# Side-chain recognition between a nanobody and a DUF4224 protein

Target, a DUF4224 domain-containing protein from Neisseriaceae: MTNTFLTREETVQLTGRKQPKKQAETLRKNGIPFFTNAAGYPVVSRSVLEGKPQKHKPDKPRWQPAV

Starting nanobody, numbered sequentially along its chain: QVQLVESGGGSVQAGGSLRLSCAASGNTYGIIAIGWFRQAPGKEREGVAALGTIIGSTYYADSVKGRFTVSLDNAKNTVYLQMNSLKPEDTALYYCAAASIRNYGYHPAADRYDYWGQGTQVTVSA

The two are predicted to dock like this:
Amino acid sequence: MTNTFLTREETVQLTGRKQPKKQAETLRKNGIPFFTNAAGYPVVSRSVLEGKPQKHKPDKPRWQPAV
Amino acid sequence: QVQLVESGGGSVQAGGSLRLSCAASGNTYGIIAIGWFRQAPGKEREGVAALGTIIGSTYYADSVKGRFTVSLDNAKNTVYLQMNSLKPEDTALYYCAAASIRNYGYHPAADRYDYWGQGTQVTVSA
């Protein structure tokens, strides 16, 4: 069965940060949606990373508000 | 701060197989994808295959589907490109490239890869 969310180890690999506040900063800076769990760690859905690449016009900003 | 080194290129006859390796060293935190690209003389560089390093997703160009397979050996920080049923039109200089988290959502486009190897030549004779 595929896990719905990234593990802590996968989140460290994704963000390059071990501290939860810095993980969240990195995710927000790069427009990756996440939730915060009861322990204070950001939780990222695997489906966010499983999406197919999407081509956009050059110079069009990619903008996502923080969750 | 990641360095990529390709190996495994060479010459084979059509129908043959080669396995390319892309060894990563340095800081791999924040790397979300390894992509394989190729460029033949007089042609534009094109994406061949890519692997998401977090969740293992894969992408293949239509021209190589069913013939090429990308895989990851986490213990060696090495991504492989297994190339089977090679054709003369696969002849090219093959590069591996790495994308960081800032390139989320753009895996097959070469301009979204931050780190590049120097390339390994593949030559397929008729």
């Amino acid at each position: 069965m595929t896990n719905t969310f990234l593990t802590r180890e996968e989140t460290v690999q994704l963000t390059g940060r071990k501290q939860p506040k810095k993980q969240a900063e990195t995710l927000r800076k790069n427009g990756i949606p996440f939730f915060t769990n009861a322990a204070g760690y950001p939780v990222v859905s695997r489906s966010v990373l499983e999406g197919k690449p999407q081509k956009h016009k050059p110079d069009k900003p990619r903008w996502q508000p923080a969750v | 701060q990641v360095q990529l080194v390709e190996s495994g290129g060479g010459s084979v006859q059509a129908g043959g197989s080669l396995r390319l390796s892309c060894a990563a060293s340095g800081n791999t935190y924040g790397i979300i994808a390894i992509g394989w690209f190729r460029q033949a003389p007089g042609k534009e560089r094109e994406g061949v295959a890519a692997l998401g390093t977090i969740i293992g997703s894969t992408y293949y160009a239509d021209s190589v589907k069913g013939r090429f397979t990308v895989s990851l050996d986490n213990a060696k920080n090495t991504v492989y490109l297994q190339m089977n049923s090679l054709k003369p039109e696969d002849t090219a200089l093959y590069y591996c490239a790495a994308a960081s988290i800032r390139n989320y959502g753009y895996h097959p486009a070469a301009d979204r890869y931050d780190y590049w190897g120097q390339g390994t030549q593949v030559t397929v004779s008729a």

All structures and binding outcomes here were predicted by computation, and none was measured.

## Trial 1

The starting nanobody, the initial baseline, received Y29→S/Y104→G/Y106→R. In CDR1, Y29 had rested on target V12, Q13 and G16. In CDR3, Y104 had contacted target I32, V48 and L49 and hydrogen-bonded to the V48 backbone, while Y106 met H56.

The variant was predicted to bind more poorly than the baseline. It had no reliable pose, plausibly because three aromatic contact surfaces disappeared together.

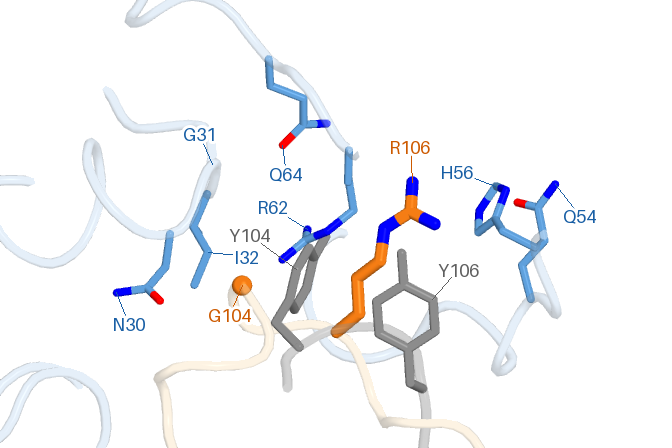
Y104→G/Y106→R overlaid on the baseline pose near target I32 and H56, with old side chains gray, new ones orange and target residues blue. These views use one predicted model apiece and draw its polar contacts as dashes; the text follows the consensus of the predictions, so the two can differ.

## Trial 2

Y29→E/R102→Y/Y104→F altered two of those tyrosines and CDR3's R102, which had grazed target N30.

Modelling suggested a far less potent binder, with uncertain placement. Glutamate may have been ill suited beside target V12, and phenylalanine lacked a hydroxyl for hydrogen bonding.

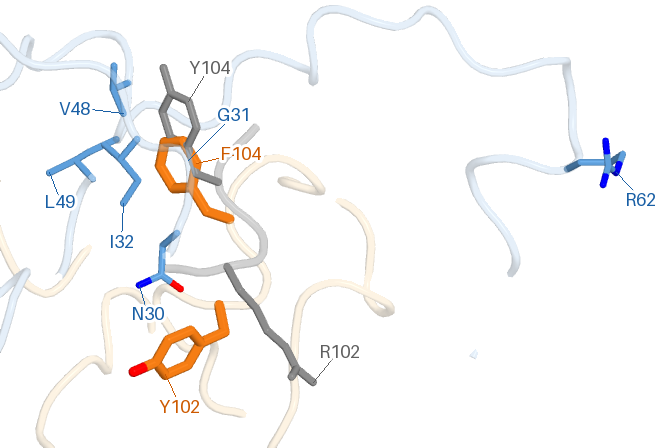
Y104→F/R102→Y near target N30, I32 and V48.

## Trial 3

In I32→F/I55→Q, the binder's I32 (CDR1) had brushed target L14, and I55 (CDR2) had lain against helical R46, L49 and E50.

The predicted hold loosened greatly, and no dependable pose emerged. Glutamine may have covered target L49 poorly, or phenylalanine may have crowded its neighbors.

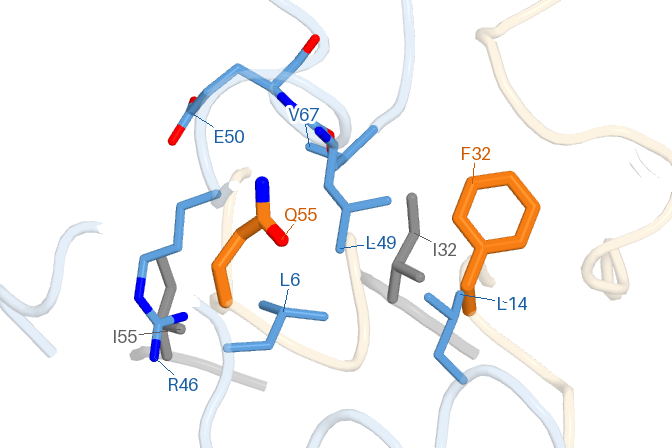
I55→Q/I32→F near target L14, R46, L49 and E50.

## Trial 4

Y29→L/R102→H replaced the ring over target V12, Q13 and G16 and the arginine beside N30.

Computed binding appeared essentially unaffected, and the baseline stayed. L29 retained V12 and G16, and H102 still grazed N30. In a shifted pose, binder I31 made a backbone hydrogen bond to target Q13 and binder I32 settled against L14, perhaps compensating for the missing ring.

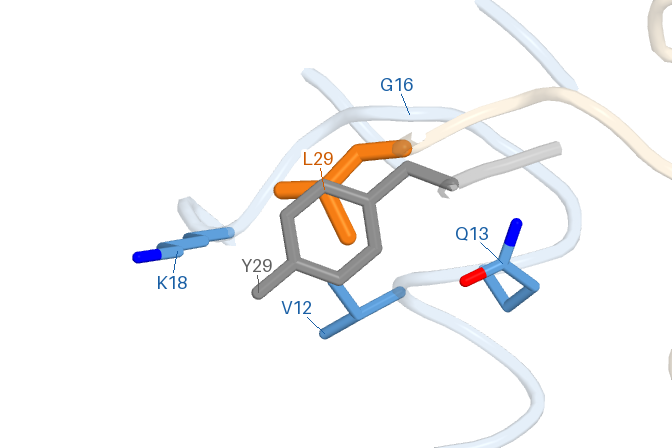
Y29→L beside target V12, Q13 and G16.

## Trial 5

I101→L/P108→V changed CDR3. I101 had nestled among target L14, T26, N30 and I32, whereas P108 had no lasting partner.

The result was likely a poorer binder, with no well-defined pose. Leucine's different branching may have fitted badly, or the loop may have needed proline's rigidity.

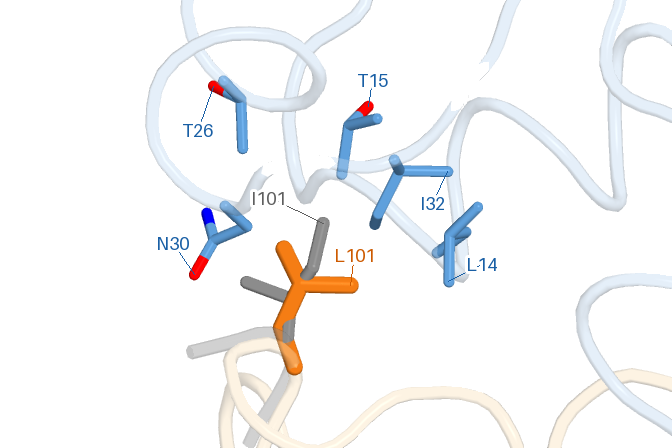
I101→L among target L14, T26, N30 and I32.

## Trial 6

I31→T/I54→L/G105→R spanned all three CDRs. I54 had covered target L6, E10, Q13, L14 and L49; I31 had skimmed Q13, and G105 had skimmed P53 and Q54.

Predicted potency fell. L54 lost target L6, and binder Y29 lost Q13 and G16. T31 gained a backbone hydrogen bond to Q13, and R105 bonded to the V48 backbone and met Q54, but these and other additions apparently did not offset the disturbed packing.

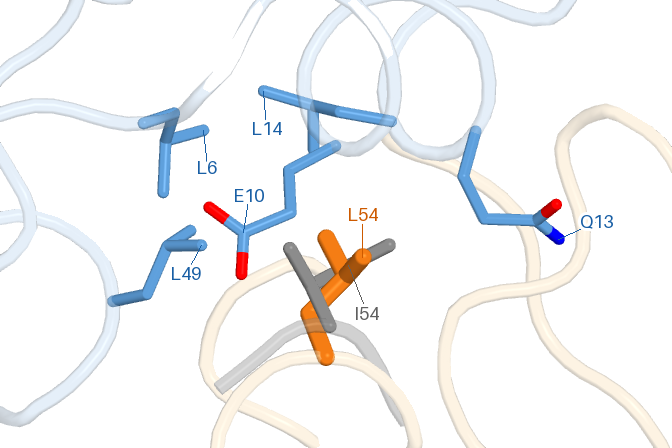
I54→L against target L6, E10, Q13, L14 and L49.

## Trial 7

S57→R/Y104→S/Y106→W replaced a CDR2 serine at the edge of target L49 and the tyrosines facing V48 and H56.

The modelled grip weakened, and the pose was unresolved. Serine, like glycine earlier, was probably too small to cover target I32 and V48, although neither was tested alone.

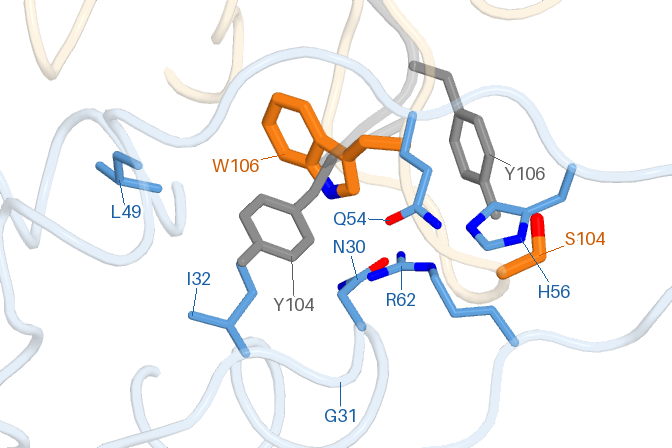
Y104→S/Y106→W overlaid on the baseline pose near target I32, L49 and H56.

## Trial 8

I54→K/I101→W/P108→F exchanged the two isoleucines flanking target L14, along with the unengaged proline.

Computed binding appeared sharply diminished, with no convincing placement. Burying lysine's charge among leucines would be costly, and tryptophan may have overfilled the space at 101.

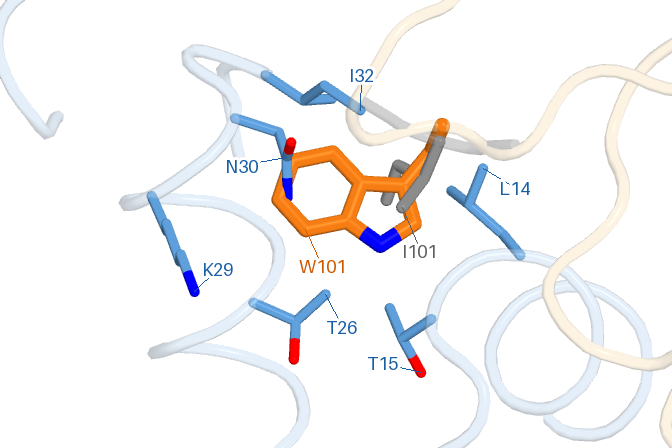
I101→W overlaid on the baseline pose near target L14, T26, N30 and I32.

## Trial 9

I101→K/Y104→S/P108→Y replaced the proline and both CDR3 side chains touching target I32.

This was likely a far poorer binder, and its pose was uncertain. A charge and a small hydroxyl group presumably left that nonpolar surface without a suitable partner.

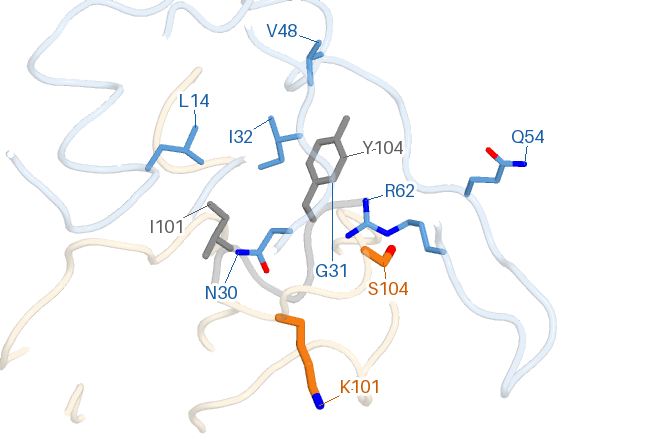
I101→K/Y104→S overlaid on the baseline pose near target L14, I32 and V48.

## Trial 10

Y29→F/Y104→W/G105→P changed the tyrosines over target V12 and V48 and the glycine near P53 and Q54.

The variant was modelled as less potent. In a shifted pose, F29 met target V12 and K18. W104 covered G31, I32, P33 and V48 but lacked the V48 hydrogen bond. P105 made no stable contact and may have constrained the loop unfavorably.

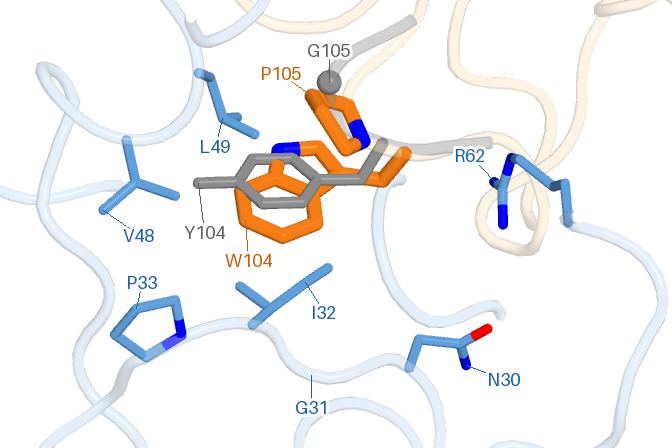
Y104→W/G105→P near target G31, I32, P33 and V48.

## Trial 11

R102→Q/D111→Y removed two CDR3 charges. R102 had only grazed target N30, and D111 had no persistent contact.

The predicted hold tightened, and this variant became the baseline. Q102 still grazed N30, while Y111 brushed K60 and Q64. As the pose shifted, binder F37 (framework) and A50 (CDR2) engaged target W63, and Y104 added G31. The benefit may have come indirectly, from burying that tryptophan.

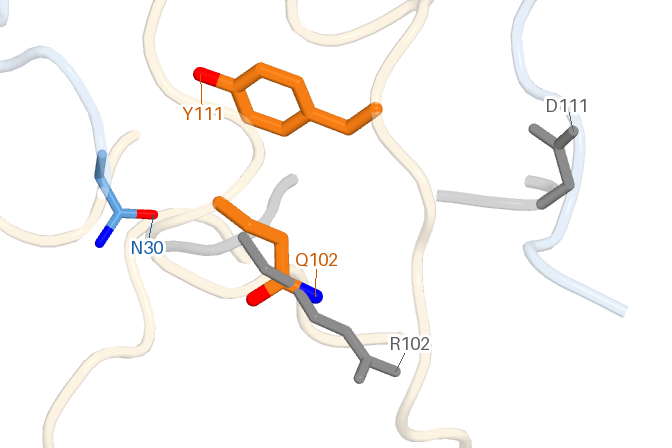
D111→Y/R102→Q with target N30, the earlier binder overlaid on the variant's pose.

## Trial 12

T28→I/Y104→W came next. T28 (CDR1) had bonded through its backbone to target Q13. Y104 had by now spanned G31, I32, P33, V48 and L49, with a backbone hydrogen bond to K55.

Modelled binding appeared greatly diminished. I28 kept its bond, but W104 retained only I32, P33 and V48. Binder G105 lost backbone bonds to target Q54 and K55, and Y106 lost K55, suggesting that this stretch of CDR3 had detached.

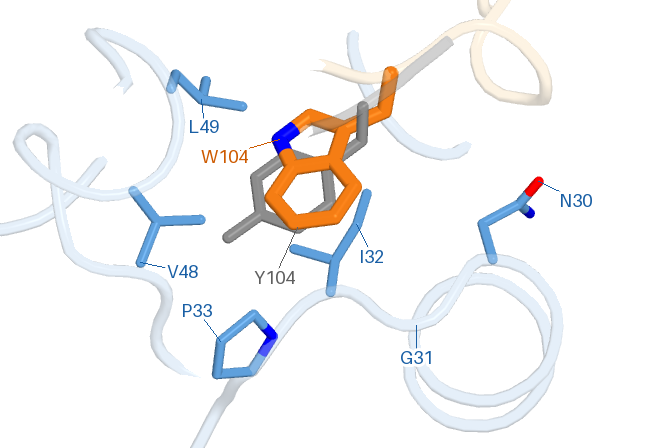
Y104→W against target I32, P33 and V48.

## Trial 13

Y104→W/G105→H/A110→K replaced the same tyrosine and two small CDR3 residues. G105 had paired its backbone with target Q54 and K55, and A110 had made a backbone bond to K60.

The variant was likely a better binder and became the baseline. W104 covered target I32, P33 and V48, this time hydrogen-bonding to the V48 backbone. H105 and K110 had no lasting partners. The pose shifted away from target P53, K55 and K57, while binder Y59 bonded to the E50 backbone, H107 met K52 and P108 met G51. Tryptophan's value thus seemed to depend on the surrounding loop.

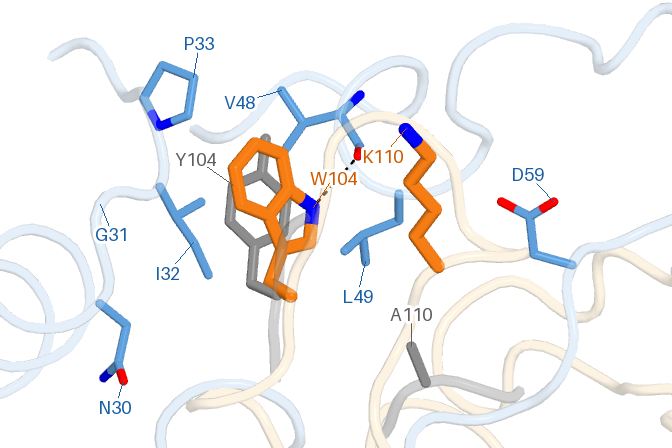
Y104→W/A110→K near target I32, P33, V48 and D59.

## Trial 14

T28→A/S57→A/R112→Q shortened three side chains. T28 had bonded to target Q13, S57 had skimmed L49, and R112 (CDR3) had leaned on Q64.

Computed potency declined. A28 preserved the backbone bond, but A57 lost contact, Q112 only brushed Q64, and binder H107 left target K52. Several small peripheral losses may have added up.

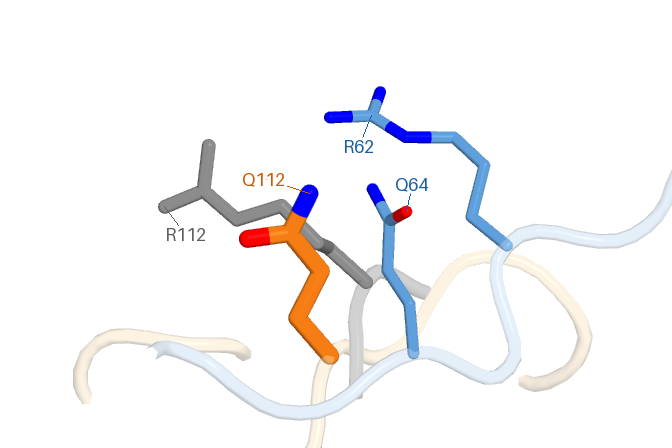
R112→Q near target R62 and Q64.

## Trial 15

T28→K/I54→M replaced the threonine bonded to target Q13 and the isoleucine covering L6, E10, Q13, L14 and L49.

The predicted hold loosened considerably. K28 kept the backbone bond, M54 lost only L6, and binder H107 again left target K52. Such modest changes hardly explained the drop, though flexible methionine may have fitted less snugly.

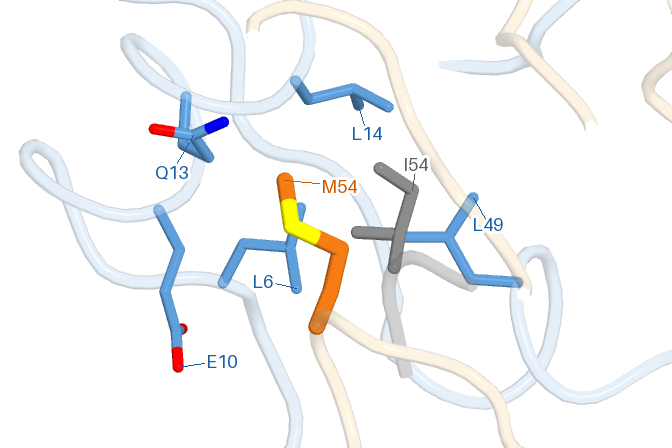
I54→M against target L6, E10, Q13, L14 and L49.

## Trial 16

In I101→L/A109→V, I101 had contacted target L14, N30 and I32, and A109 (CDR3) had skirted Q54, P58 and D59.

Modelled binding appeared much diminished. L101 kept all three partners, but the pose shifted, V109 made no stable contact, and binder H107 lost target K52. Both variants containing L101 had now fared worse, hinting that shape mattered beyond hydrophobicity.

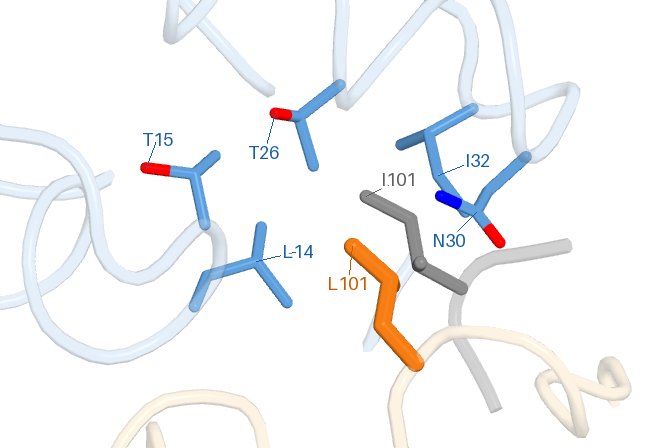
I101→L among target L14, N30 and I32.

## Trial 17

T53→P/Y106→R changed a CDR2 threonine with no regular partner and a tyrosine that had lain against target K52, pairing backbones with it.

The variant was likely a better binder and was kept. P53 made no steady contact, R106 only brushed target G51 and K52, and binder I54 lost L6. However, binder Y59 added a bond to the target's L49 backbone, and P108 reached E50. Proline may have steadied CDR2, but the two substitutions were not separated.

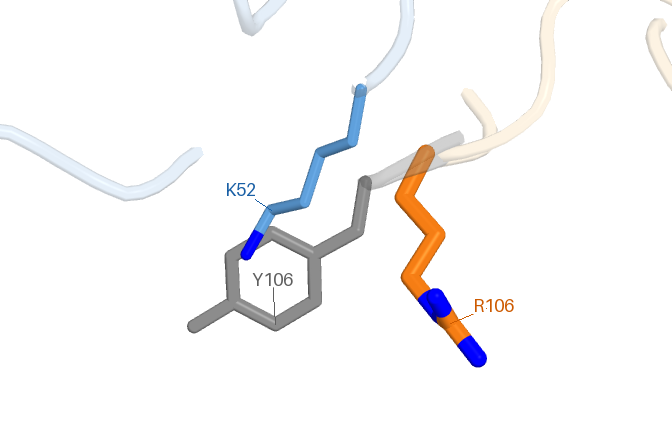
Y106→R beside target K52.

## What the predictions favor

The best design came from trial 17 and carried T53→P/R102→Q/Y104→W/G105→H/Y106→R/A110→K/D111→Y. Its interface was confidently modelled, and its predicted binding far exceeded that of the start.

Final nanobody: QVQLVESGGGSVQAGGSLRLSCAASGNTYGIIAIGWFRQAPGKEREGVAALGPIIGSTYYADSVKGRFTVSLDNAKNTVYLQMNSLKPEDTALYYCAAASIQNWHRHPAKYRYDYWGQGTQVTVSA

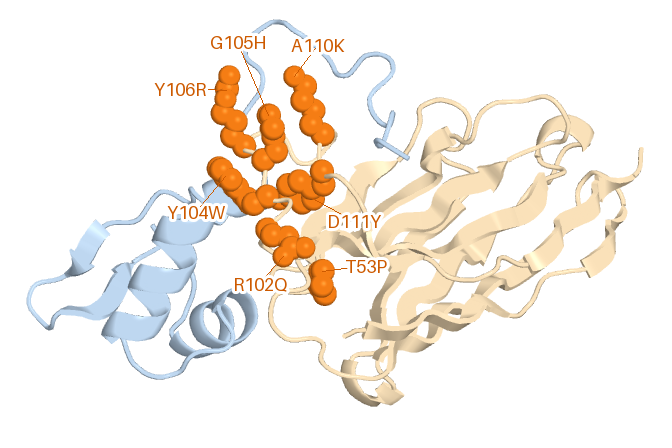
The whole final complex, with the target pale blue, the binder pale orange and side chains differing from the start as orange spheres.

The predictions favored isoleucine at three binder positions: 54 against target L14 and L49, 55 against R46, L49 and E50, and 101 against L14, N30 and I32. Every variant replacing one fared worse, even with leucine or methionine, although other substitutions always accompanied the change. Position 104 favored a large aromatic hydrogen-bond donor over target I32, P33 and V48, with tryptophan succeeding only alongside H105 and K110.

In CDR1, the backbones of T28 and G30 held target Q13, and all variants replacing T28 did worse despite keeping its bond. Position 29 suited a sizeable hydrophobic group over target V12, either tyrosine or leucine. Binder Y59 bonded to the target's L49 and E50 backbones, and P108 covered E50 and G51. Binder F37, A50, Y59 and R112 together met the target's tail at W63, P65 and A66.

Gains came from combinations that included peripheral positions and preserved this core. The predictions disfavored charged or reshaped replacements for the three isoleucines, small residues at 104, and loss of proline at 108.